Client: What is the starting design, and how does it sit on its target?

Consultant: It is a nanobody against a DUF4327 domain-containing protein from Cyanophyceae, and the prediction finds no reliable placement for it. All effects on binding, like the structures themselves, come from computation rather than experiment.

Client: Here are the sequences, each numbered straight through from its first residue, without antibody numbering conventions.

Target, possibly a single domain of the protein: MTQQVIHPMVKLQRNVQSLVDSQIIKPTDSIWKIALLYGDEWQHWKRELADFGFTMQDPVKELLAVEGWDEE

Starting nanobody: QVQLVESGGGLVQAGGSLRLSCAASGSVFRLGKMGWYRQAPGKQREVVATSIRGGTPTYADSVKGRFTISRDNDKNTVDLQMNNLKPEDTADYYCRALILRPTRRIGTYWGQGTQVTVSS

In silico complex, binder last:
Amino acid sequence: MTQQVIHPMVKLQRNVQSLVDSQIIKPTDSIWKIALLYGDEWQHWKRELADFGFTMQDPVKELLAVEGWDEE
Amino acid sequence: QVQLVESGGGLVQAGGSLRLSCAASGSVFRLGKMGWYRQAPGKQREVVATSIRGGTPTYADSVKGRFTISRDNDKNTVDLQMNNLKPEDTADYYCRALILRPTRRIGTYWGQGTQVTVSS
């Protein structure tokens, strides 16, 4: 039996896409707007985003456009 | 294809300085976390310094205050300024980077290494 582990950034992408679909944020908004919604958990996501080269000023649509994450 | 190419290694006297450079060649959309690692003969590879976009770099305790990592997002390079070098710094130095390619996929890349020898 083979199980696949979903990359944590895929989970973030799906949550952020839901926020866009619900019009709570826009694809052109900066990633900083996600921080305002996640509170204390944001420091973890901020570190993960920075590891992959995203900053708080980057638009949300660039995060949502990544199609593959580091799988080694 | 994307490759990391290190340069700047060589032979230097104790107390001297070297600057290592790592350049990403090929099509790069975005550089993520970058770092320098080293491996001395007979020892395991260890992290020396890491640089994240928009964050504070980290350093191994043994190099703190002597080495400085810096990145240039326009040139797609990461450098390691090594000051006050000691014989214990003798090692092969390797660059590592997370790179987002234009295909919208992120991967991990390693350079082939550059040798640093510090003589007493």
């Amino acid at each position: 039996m083979t199980q696949q582990v979903i990359h944590p950034m895929v989970k973030l992408q799906r949550n952020v896409q839901s926020l866009v679909d619900s019009q709570i944020i826009k694809p052109t908004d900066s990633i900083w707007k996600i921080a305002l919604l996640y509170g204390d958990e944001w420091q973890h996501w901020k570190r993960e985003l920075a590891d992959f080269g995203f900053t708080m000023q980057d638009p949300v649509k660039e995060l949502l456009a990544v199609e593959g994450w580091d799988e080694e | 294809q994307v490759q990391l190419v290190e340069s700047g290694g060589g032979l230097v006297q104790a107390g001297g300085s070297l600057r290592l450079s790592c350049a990403a060649s090929g099509s790069v959309f975005r550089l993520g976390k970058m770092g320098w690692y080293r491996q001395a003969p007979g020892k395991q590879r260890e992290v020396v310094a890491t640089s994240i976009r928009g964050g504070t770099p980290t350093y191994a305790d043994s190099v703190k205050g002597r080495f400085t990592i810096s990145r240039d997002n326009d040139k797609n390079t990461v450098d390691l300024q090594m000051n006050n070098l000691k014989p214990e710094d003798t090692a092969d130095y390797y660059c590592r980077a997370l790179i987002l390619r234009p295909t919208r996929r992120i991967g991990t890349y390693w350079g082939q290494g550059t040798q640093v020898t510090v003589s007493s």

What does tyrosine in place of Lys33, in the binder's CDR1, do?

Consultant: This mutant ranks lower than the start. It trades a positive charge for an aromatic ring, but neither version has a dependable pose, so contacts cannot explain the result. Lysine stays.

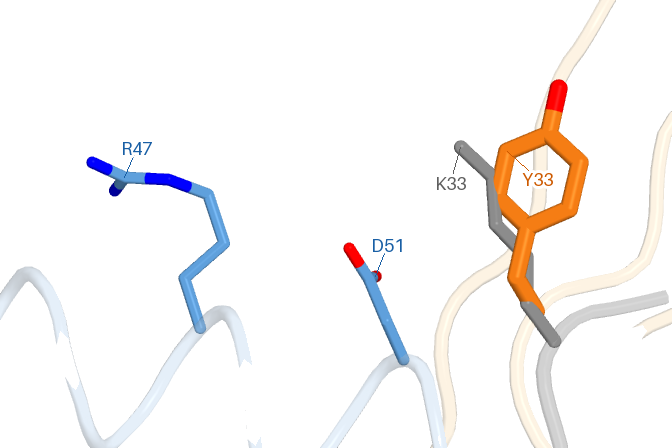
Tyrosine in place of Lys33 near the target's Arg47 and Asp51, with the old side chain gray, the new one orange and target residues blue. Here and below, any dashes link polar atoms that lie close in one sampled model; only those that persist from model to model count as bonds in the text.

Client: And aspartate in place of Arg30, in the same loop?

Consultant: Computed binding goes down. The placement is still uncertain, so no particular contact can be blamed. Reversing a positive charge may be a poor match for a target rich in acidic residues.

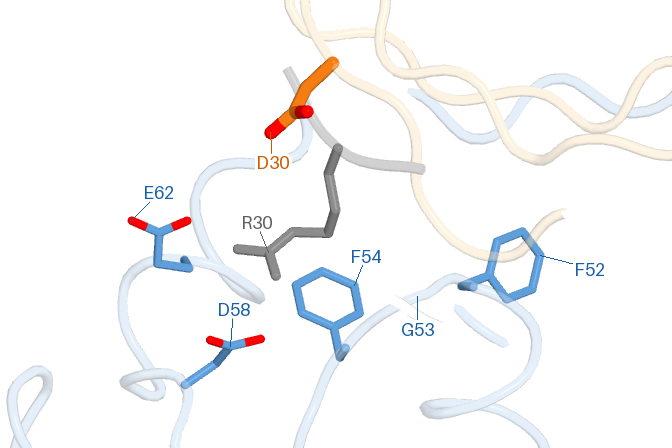
Aspartate in place of Arg30, with the target's Phe52, Gly53, Phe54, Asp58 and Glu62.

Client: What about phenylalanine in place of Thr108, in CDR3?

Consultant: It comes out behind in the prediction. With either the small polar side chain or the large ring, the nanobody finds no settled position, and the cause is unclear. The starting design remains the current lead.

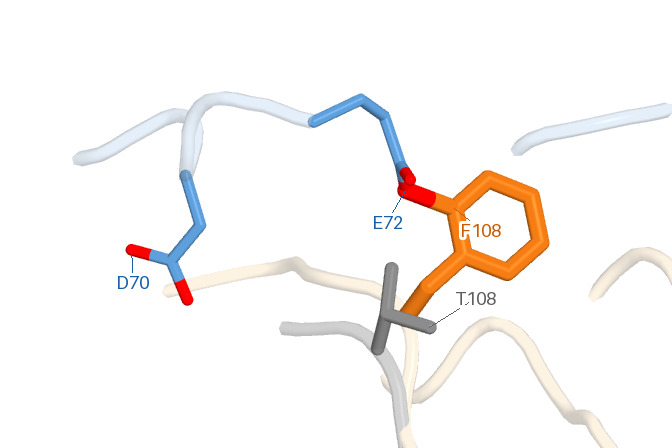
Phenylalanine in place of Thr108, with the target's Asp70 and Glu72.

Client: How does threonine in place of Arg53, in CDR2, fare?

Consultant: It ranks higher and becomes the current lead. A pose now emerges, in which the threonine just grazes the target's Thr55. So light a contact suggests that the benefit lies in removing the long, charged arginine, which may have hindered docking.

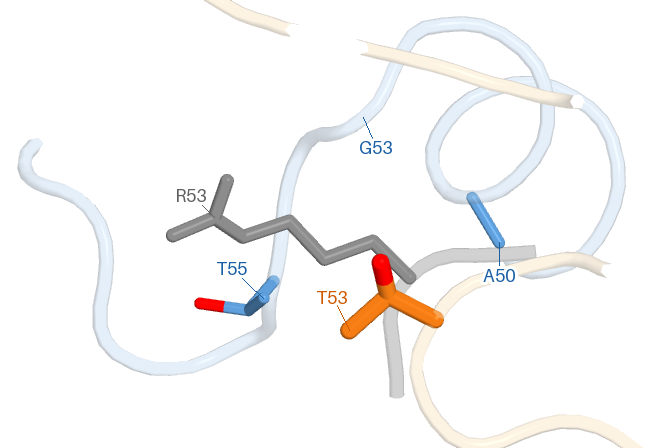
Threonine in place of Arg53, with the target's Ala50, Gly53 and Thr55.

Client: From there, what happens with phenylalanine in place of Arg30?

Consultant: Predicted affinity is much lower. In the current lead, Arg30 forms salt bridges with the target's Asp58 and Glu62, hydrogen-bonds to the backbone of Gly53, and lies against Gly53 and Phe54. A phenyl ring offers neither the charge nor the hydrogen bond, and the pose becomes unreliable again. Since aspartate also ranks lower here, arginine looks like an anchor, and it stays.

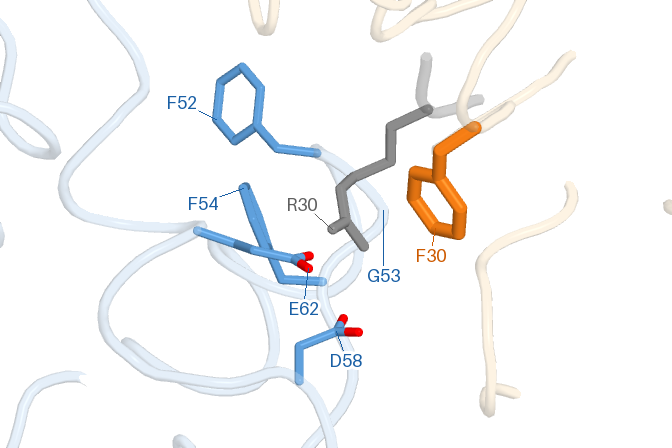
Phenylalanine in place of Arg30, overlaid on the earlier design's pose, with the target's Phe52, Gly53, Phe54, Asp58 and Glu62.

Client: What about arginine in place of Phe29, next door?

Consultant: That change is predicted to stabilize the complex, and it joins Thr53 in the current lead. Phe29 has no lasting contact with the target, whereas arginine reaches the target's Glu62 and forms a salt bridge. A second positive charge in CDR1 seems to suit this acidic patch.

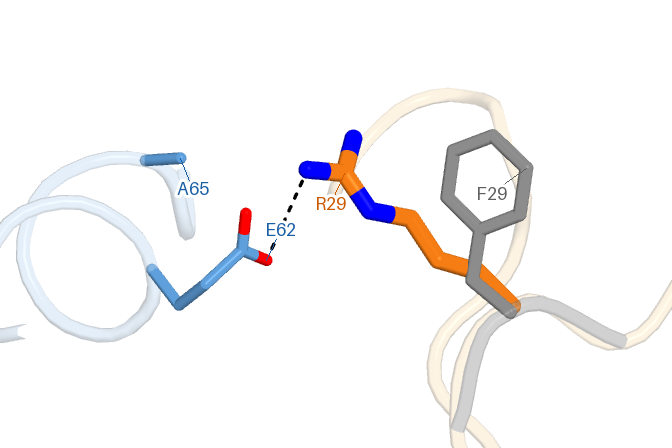
Arginine in place of Phe29, with the target's Glu62 and Ala65.

Client: And isoleucine in place of Leu100, in CDR3?

Consultant: The mutant ranks lower, so leucine stays. Leucine rests on the target's Val66, while isoleucine meets Phe54 instead. The binder's Thr53 picks up the target's Gly53, but its Ile106 loses Val66 and its Arg105 loses a salt bridge to Asp70. Branching closer to the backbone may disturb how the loop fits.

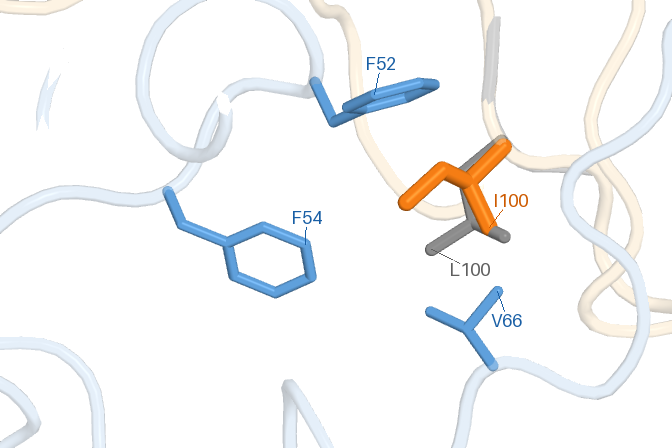
Isoleucine in place of Leu100, with the target's Phe52, Phe54 and Val66.

Client: What does phenylalanine in place of Ile106, further along CDR3, do?

Consultant: Computed binding goes up, and this becomes the current lead. Isoleucine touches the target's Phe52, Val66 and Trp69. The ring keeps those and adds Phe54, plausibly filling this largely aromatic patch better. Its backbone still hydrogen-bonds to Gly68, though no longer to Asp70.

Elsewhere, the binder's Ile52 settles against the target's Ala50, and its Thr108 gains a backbone hydrogen bond with Glu71. Its Arg105 gives up the Asp70 salt bridge and leans on Glu67.

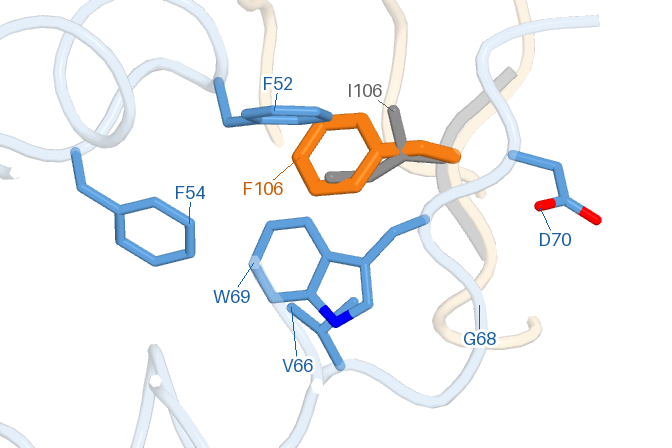
Phenylalanine in place of Ile106, with the target's Phe52, Phe54, Val66, Gly68, Trp69 and Asp70.

Client: How about proline in place of Leu98, near the start of CDR3?

Consultant: It falls far behind in the prediction. Proline touches the target's Phe52, as leucine does, but the pose shifts. The binder's Arg104 and Thr108 lose their backbone hydrogen bonds to Gly68 and Glu71, respectively, and Arg105 comes off Glu67. Proline restricts the backbone and lacks an amide hydrogen, so it probably distorts the loop.

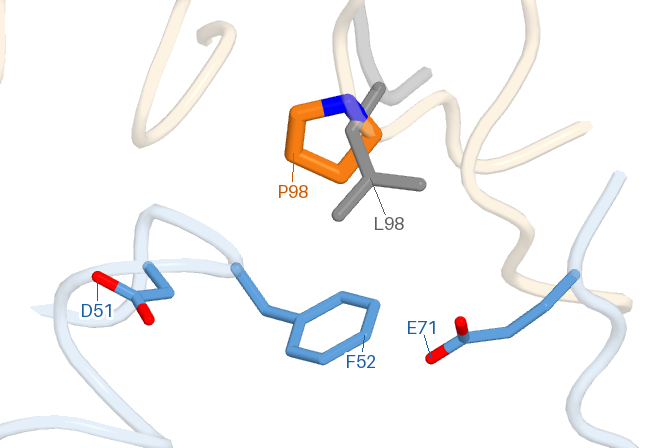
Proline in place of Leu98, with the target's Asp51, Phe52 and Glu71.

Client: And threonine in place of Gly54, in the binder's CDR2?

Consultant: The ranking is about the same, so glycine stays. Glycine makes no consistent contact, and threonine only brushes the target's Ala50 and Thr55. The binder's Thr53 gains contact with Gly53, while Arg105 leaves Glu67 and Thr108 loses its bond to Glu71. These small shifts may offset one another.

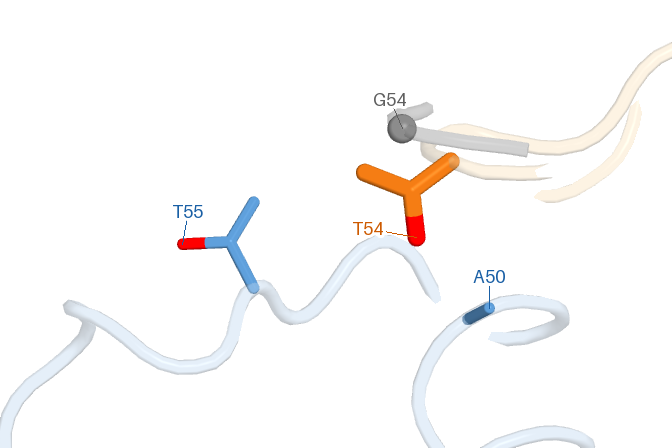
Threonine in place of Gly54, with the target's Ala50 and Thr55.

Client: What happens with arginine in place of Leu98?

Consultant: Predicted affinity is essentially unchanged, and leucine is kept. Arginine preserves the contact with the target's Phe52 and also lies against Glu71, forming a salt bridge. That bridge brings no net gain, perhaps because an exposed charge pair competes with water.

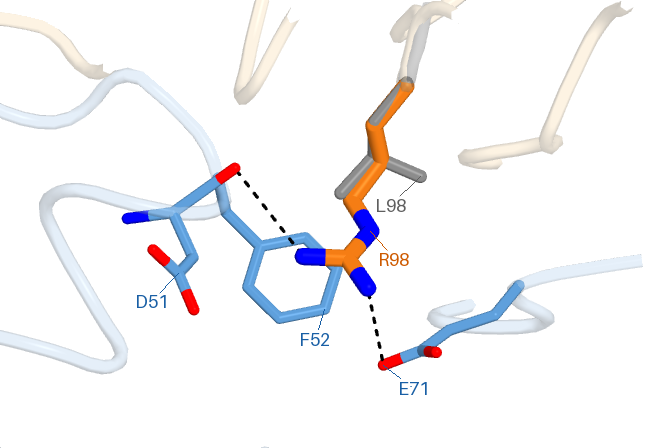
Arginine in place of Leu98, with the target's Asp51, Phe52 and Glu71.

Client: What about valine in place of the binder's Thr53?

Consultant: It comes out level in the prediction, so threonine stays. Threonine only skims the target's Ala50 and Thr55, while valine sits more firmly against both and against Gly53. Meanwhile, the binder's Thr108 loses its bond to Glu71. Both side chains are compact, suggesting that size matters more here than the hydroxyl group.

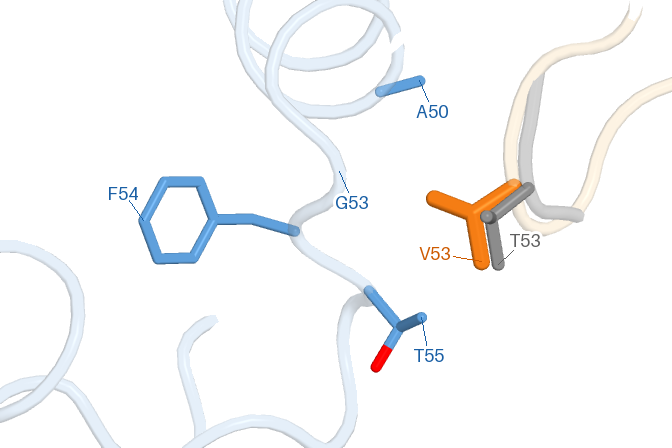
Valine in place of Thr53, with the target's Ala50, Gly53, Phe54 and Thr55.

Client: And leucine in place of Arg104, in CDR3?

Consultant: Computed binding hardly moves, and the change is not adopted. Arginine lies against the target's Ala65 and Glu67, with a salt bridge to the latter. Leucine gives up the bridge and Ala65, but still touches Glu67 and keeps the backbone hydrogen bonds to Glu67 and Gly68. The binder's Lys33 also comes near the target's similarly charged Arg47. Position 104 appears to work mainly through its backbone.

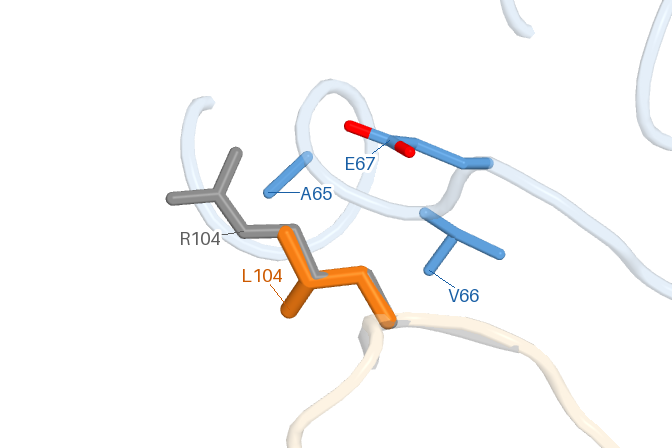
Leucine in place of Arg104, with the target's Ala65, Val66 and Glu67.

Client: What does glycine in place of Leu98 do?

Consultant: It is predicted to destabilize the complex greatly. Where leucine presses on the target's Phe52, glycine makes only glancing contact with Asp51, Phe52 and Gly53. The pose moves, parting the binder's Ile52 from Ala50, Arg105 from Glu67 and Phe106 from Phe54. Losing the side chain likely leaves a gap and loosens the loop.

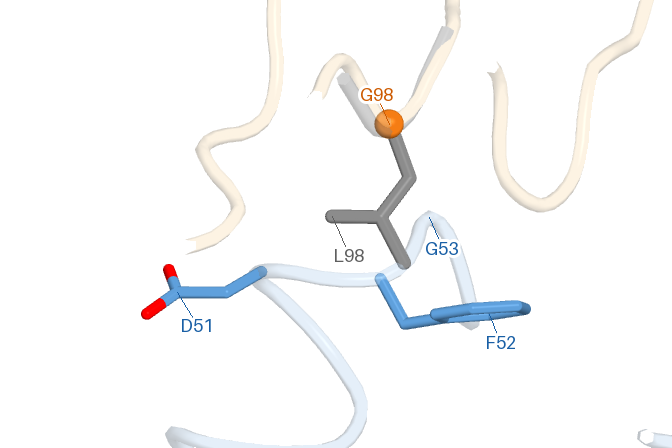
Glycine in place of Leu98, with the old binder overlaid on the new pose and the target's Asp51, Phe52 and Gly53 shown.

Client: How does tyrosine in place of Phe106 compare?

Consultant: The two rank about equally, and phenylalanine stays. Tyrosine keeps the contacts with the target's Phe52, Val66 and Trp69, and the backbone bond to Gly68. It loses Phe54 but hydrogen-bonds to the backbone of Phe52, and its own backbone bonds to Glu71. Either aromatic ring seems to serve.

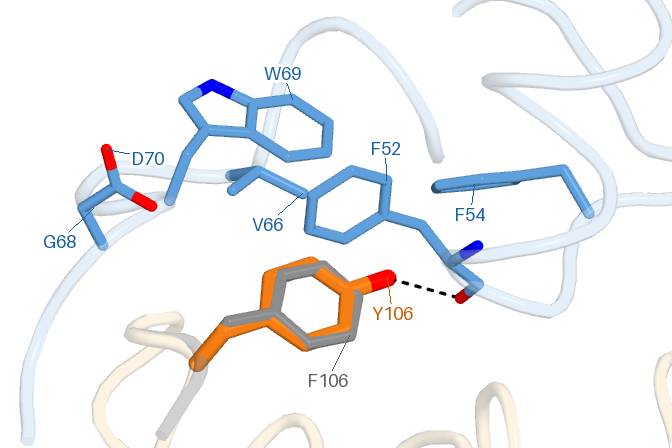
Tyrosine in place of Phe106, with the target's Phe52, Phe54, Val66, Gly68, Trp69 and Asp70.

Client: What about phenylalanine in place of Thr103, in CDR3?

Consultant: This mutant ranks far lower. Both residues merely graze the target's Glu67, so the local contacts do not account for it. The losses lie elsewhere: the binder's Arg29 no longer pairs with Glu62, Ile52 leaves Ala50, and Leu100 leaves Val66. The bulky ring might alter the loop's shape.

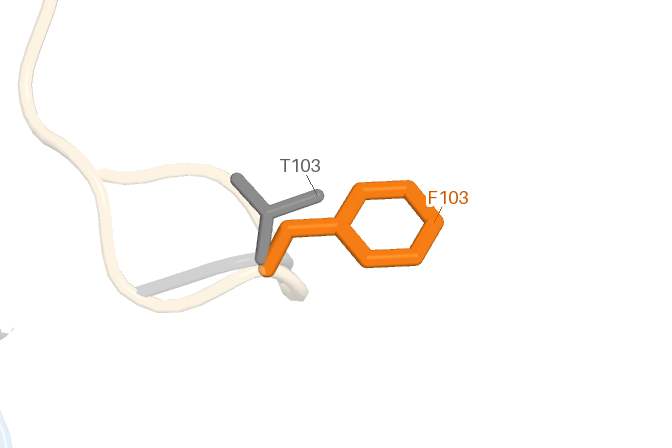
Phenylalanine in place of Thr103, with no target residue near enough to be drawn.

Client: And lysine in place of Leu98?

Consultant: Predicted affinity holds steady, and leucine remains. Lysine rests on the target's Phe52 just as leucine does. Leucine, arginine and lysine all supply a stretch of hydrocarbon on an ordinary backbone, which may be what sets them apart from glycine and proline here.

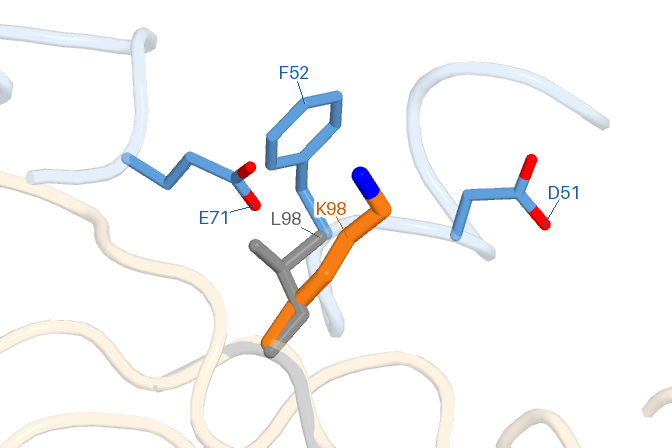
Lysine in place of Leu98, with the target's Asp51, Phe52 and Glu71.

Client: What happens with threonine in place of Phe106?

Consultant: Computed binding goes down sharply. Threonine keeps the target's Phe52 and Trp69 and the backbone bond to Gly68, and adds a hydrogen bond to the backbone of Asp70, but it loses Phe54 and Val66. The binder's Leu98 gains Asp51, while Ile52 leaves Ala50 and Arg105 leaves Glu67. A small polar residue probably underfills a patch that isoleucine covers partly and the rings cover better.

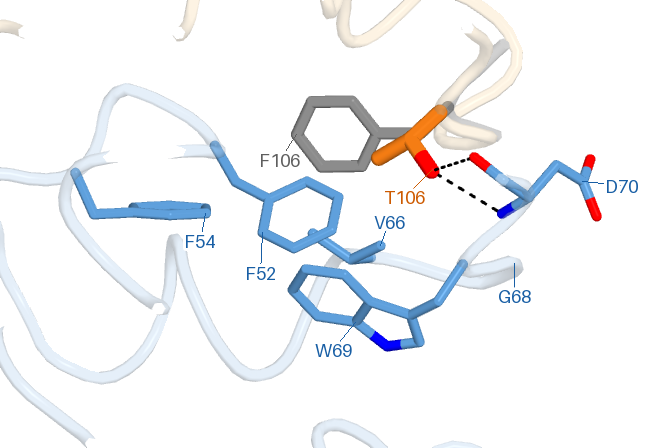
Threonine in place of Phe106, with the target's Phe52, Phe54, Val66, Gly68, Trp69 and Asp70.

Client: Which design is best overall?

Consultant: The one with arginine in place of Phe29, threonine in place of Arg53 and phenylalanine in place of Ile106. It ranks far higher than the start, although its predicted interface carries only moderate confidence.

Final nanobody: QVQLVESGGGLVQAGGSLRLSCAASGSVRRLGKMGWYRQAPGKQREVVATSITGGTPTYADSVKGRFTISRDNDKNTVDLQMNNLKPEDTADYYCRALILRPTRRFGTYWGQGTQVTVSS

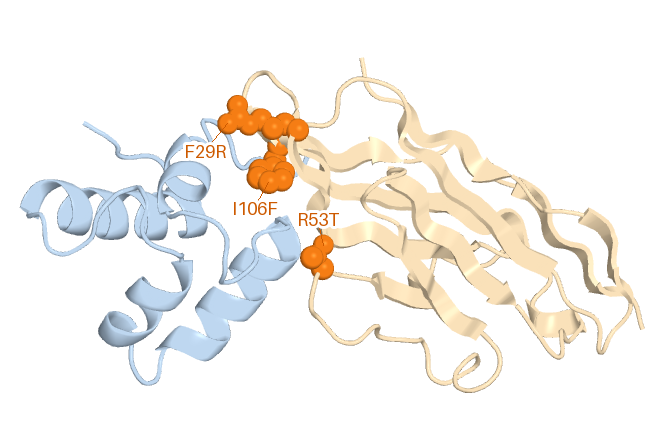
The final complex, with the target pale blue, the binder pale orange and the side chains that differ from the start as orange spheres.

Client: So what does this target want from a binder?

Consultant: The predictions favor positive charge from CDR1 against the target's Asp58 and Glu62, with arginine at binder positions 29 and 30. They also favor covering the target's hydrophobic patch of Phe52, Phe54, Val66 and Trp69. That means an aromatic ring at binder position 106, leucine at 100, and a side chain with a hydrocarbon stretch, such as leucine, lysine or arginine, at 98.

Backbone hydrogen bonds complete the modelled interface, from the binder's Lys33 to the target's Asp51 and from CDR3 to Glu67, Gly68 and Glu71. Binder position 53 does best with something compact, like threonine or valine, while side-chain salt bridges from 98 and 104 make little difference.

The predictions argue most strongly against phenylalanine at binder positions 30 and 103, glycine or proline at 98, and threonine at 106. They also disfavor isoleucine at 100 and, judging only from designs without a settled pose, aspartate at 30, tyrosine at 33 and phenylalanine at 108.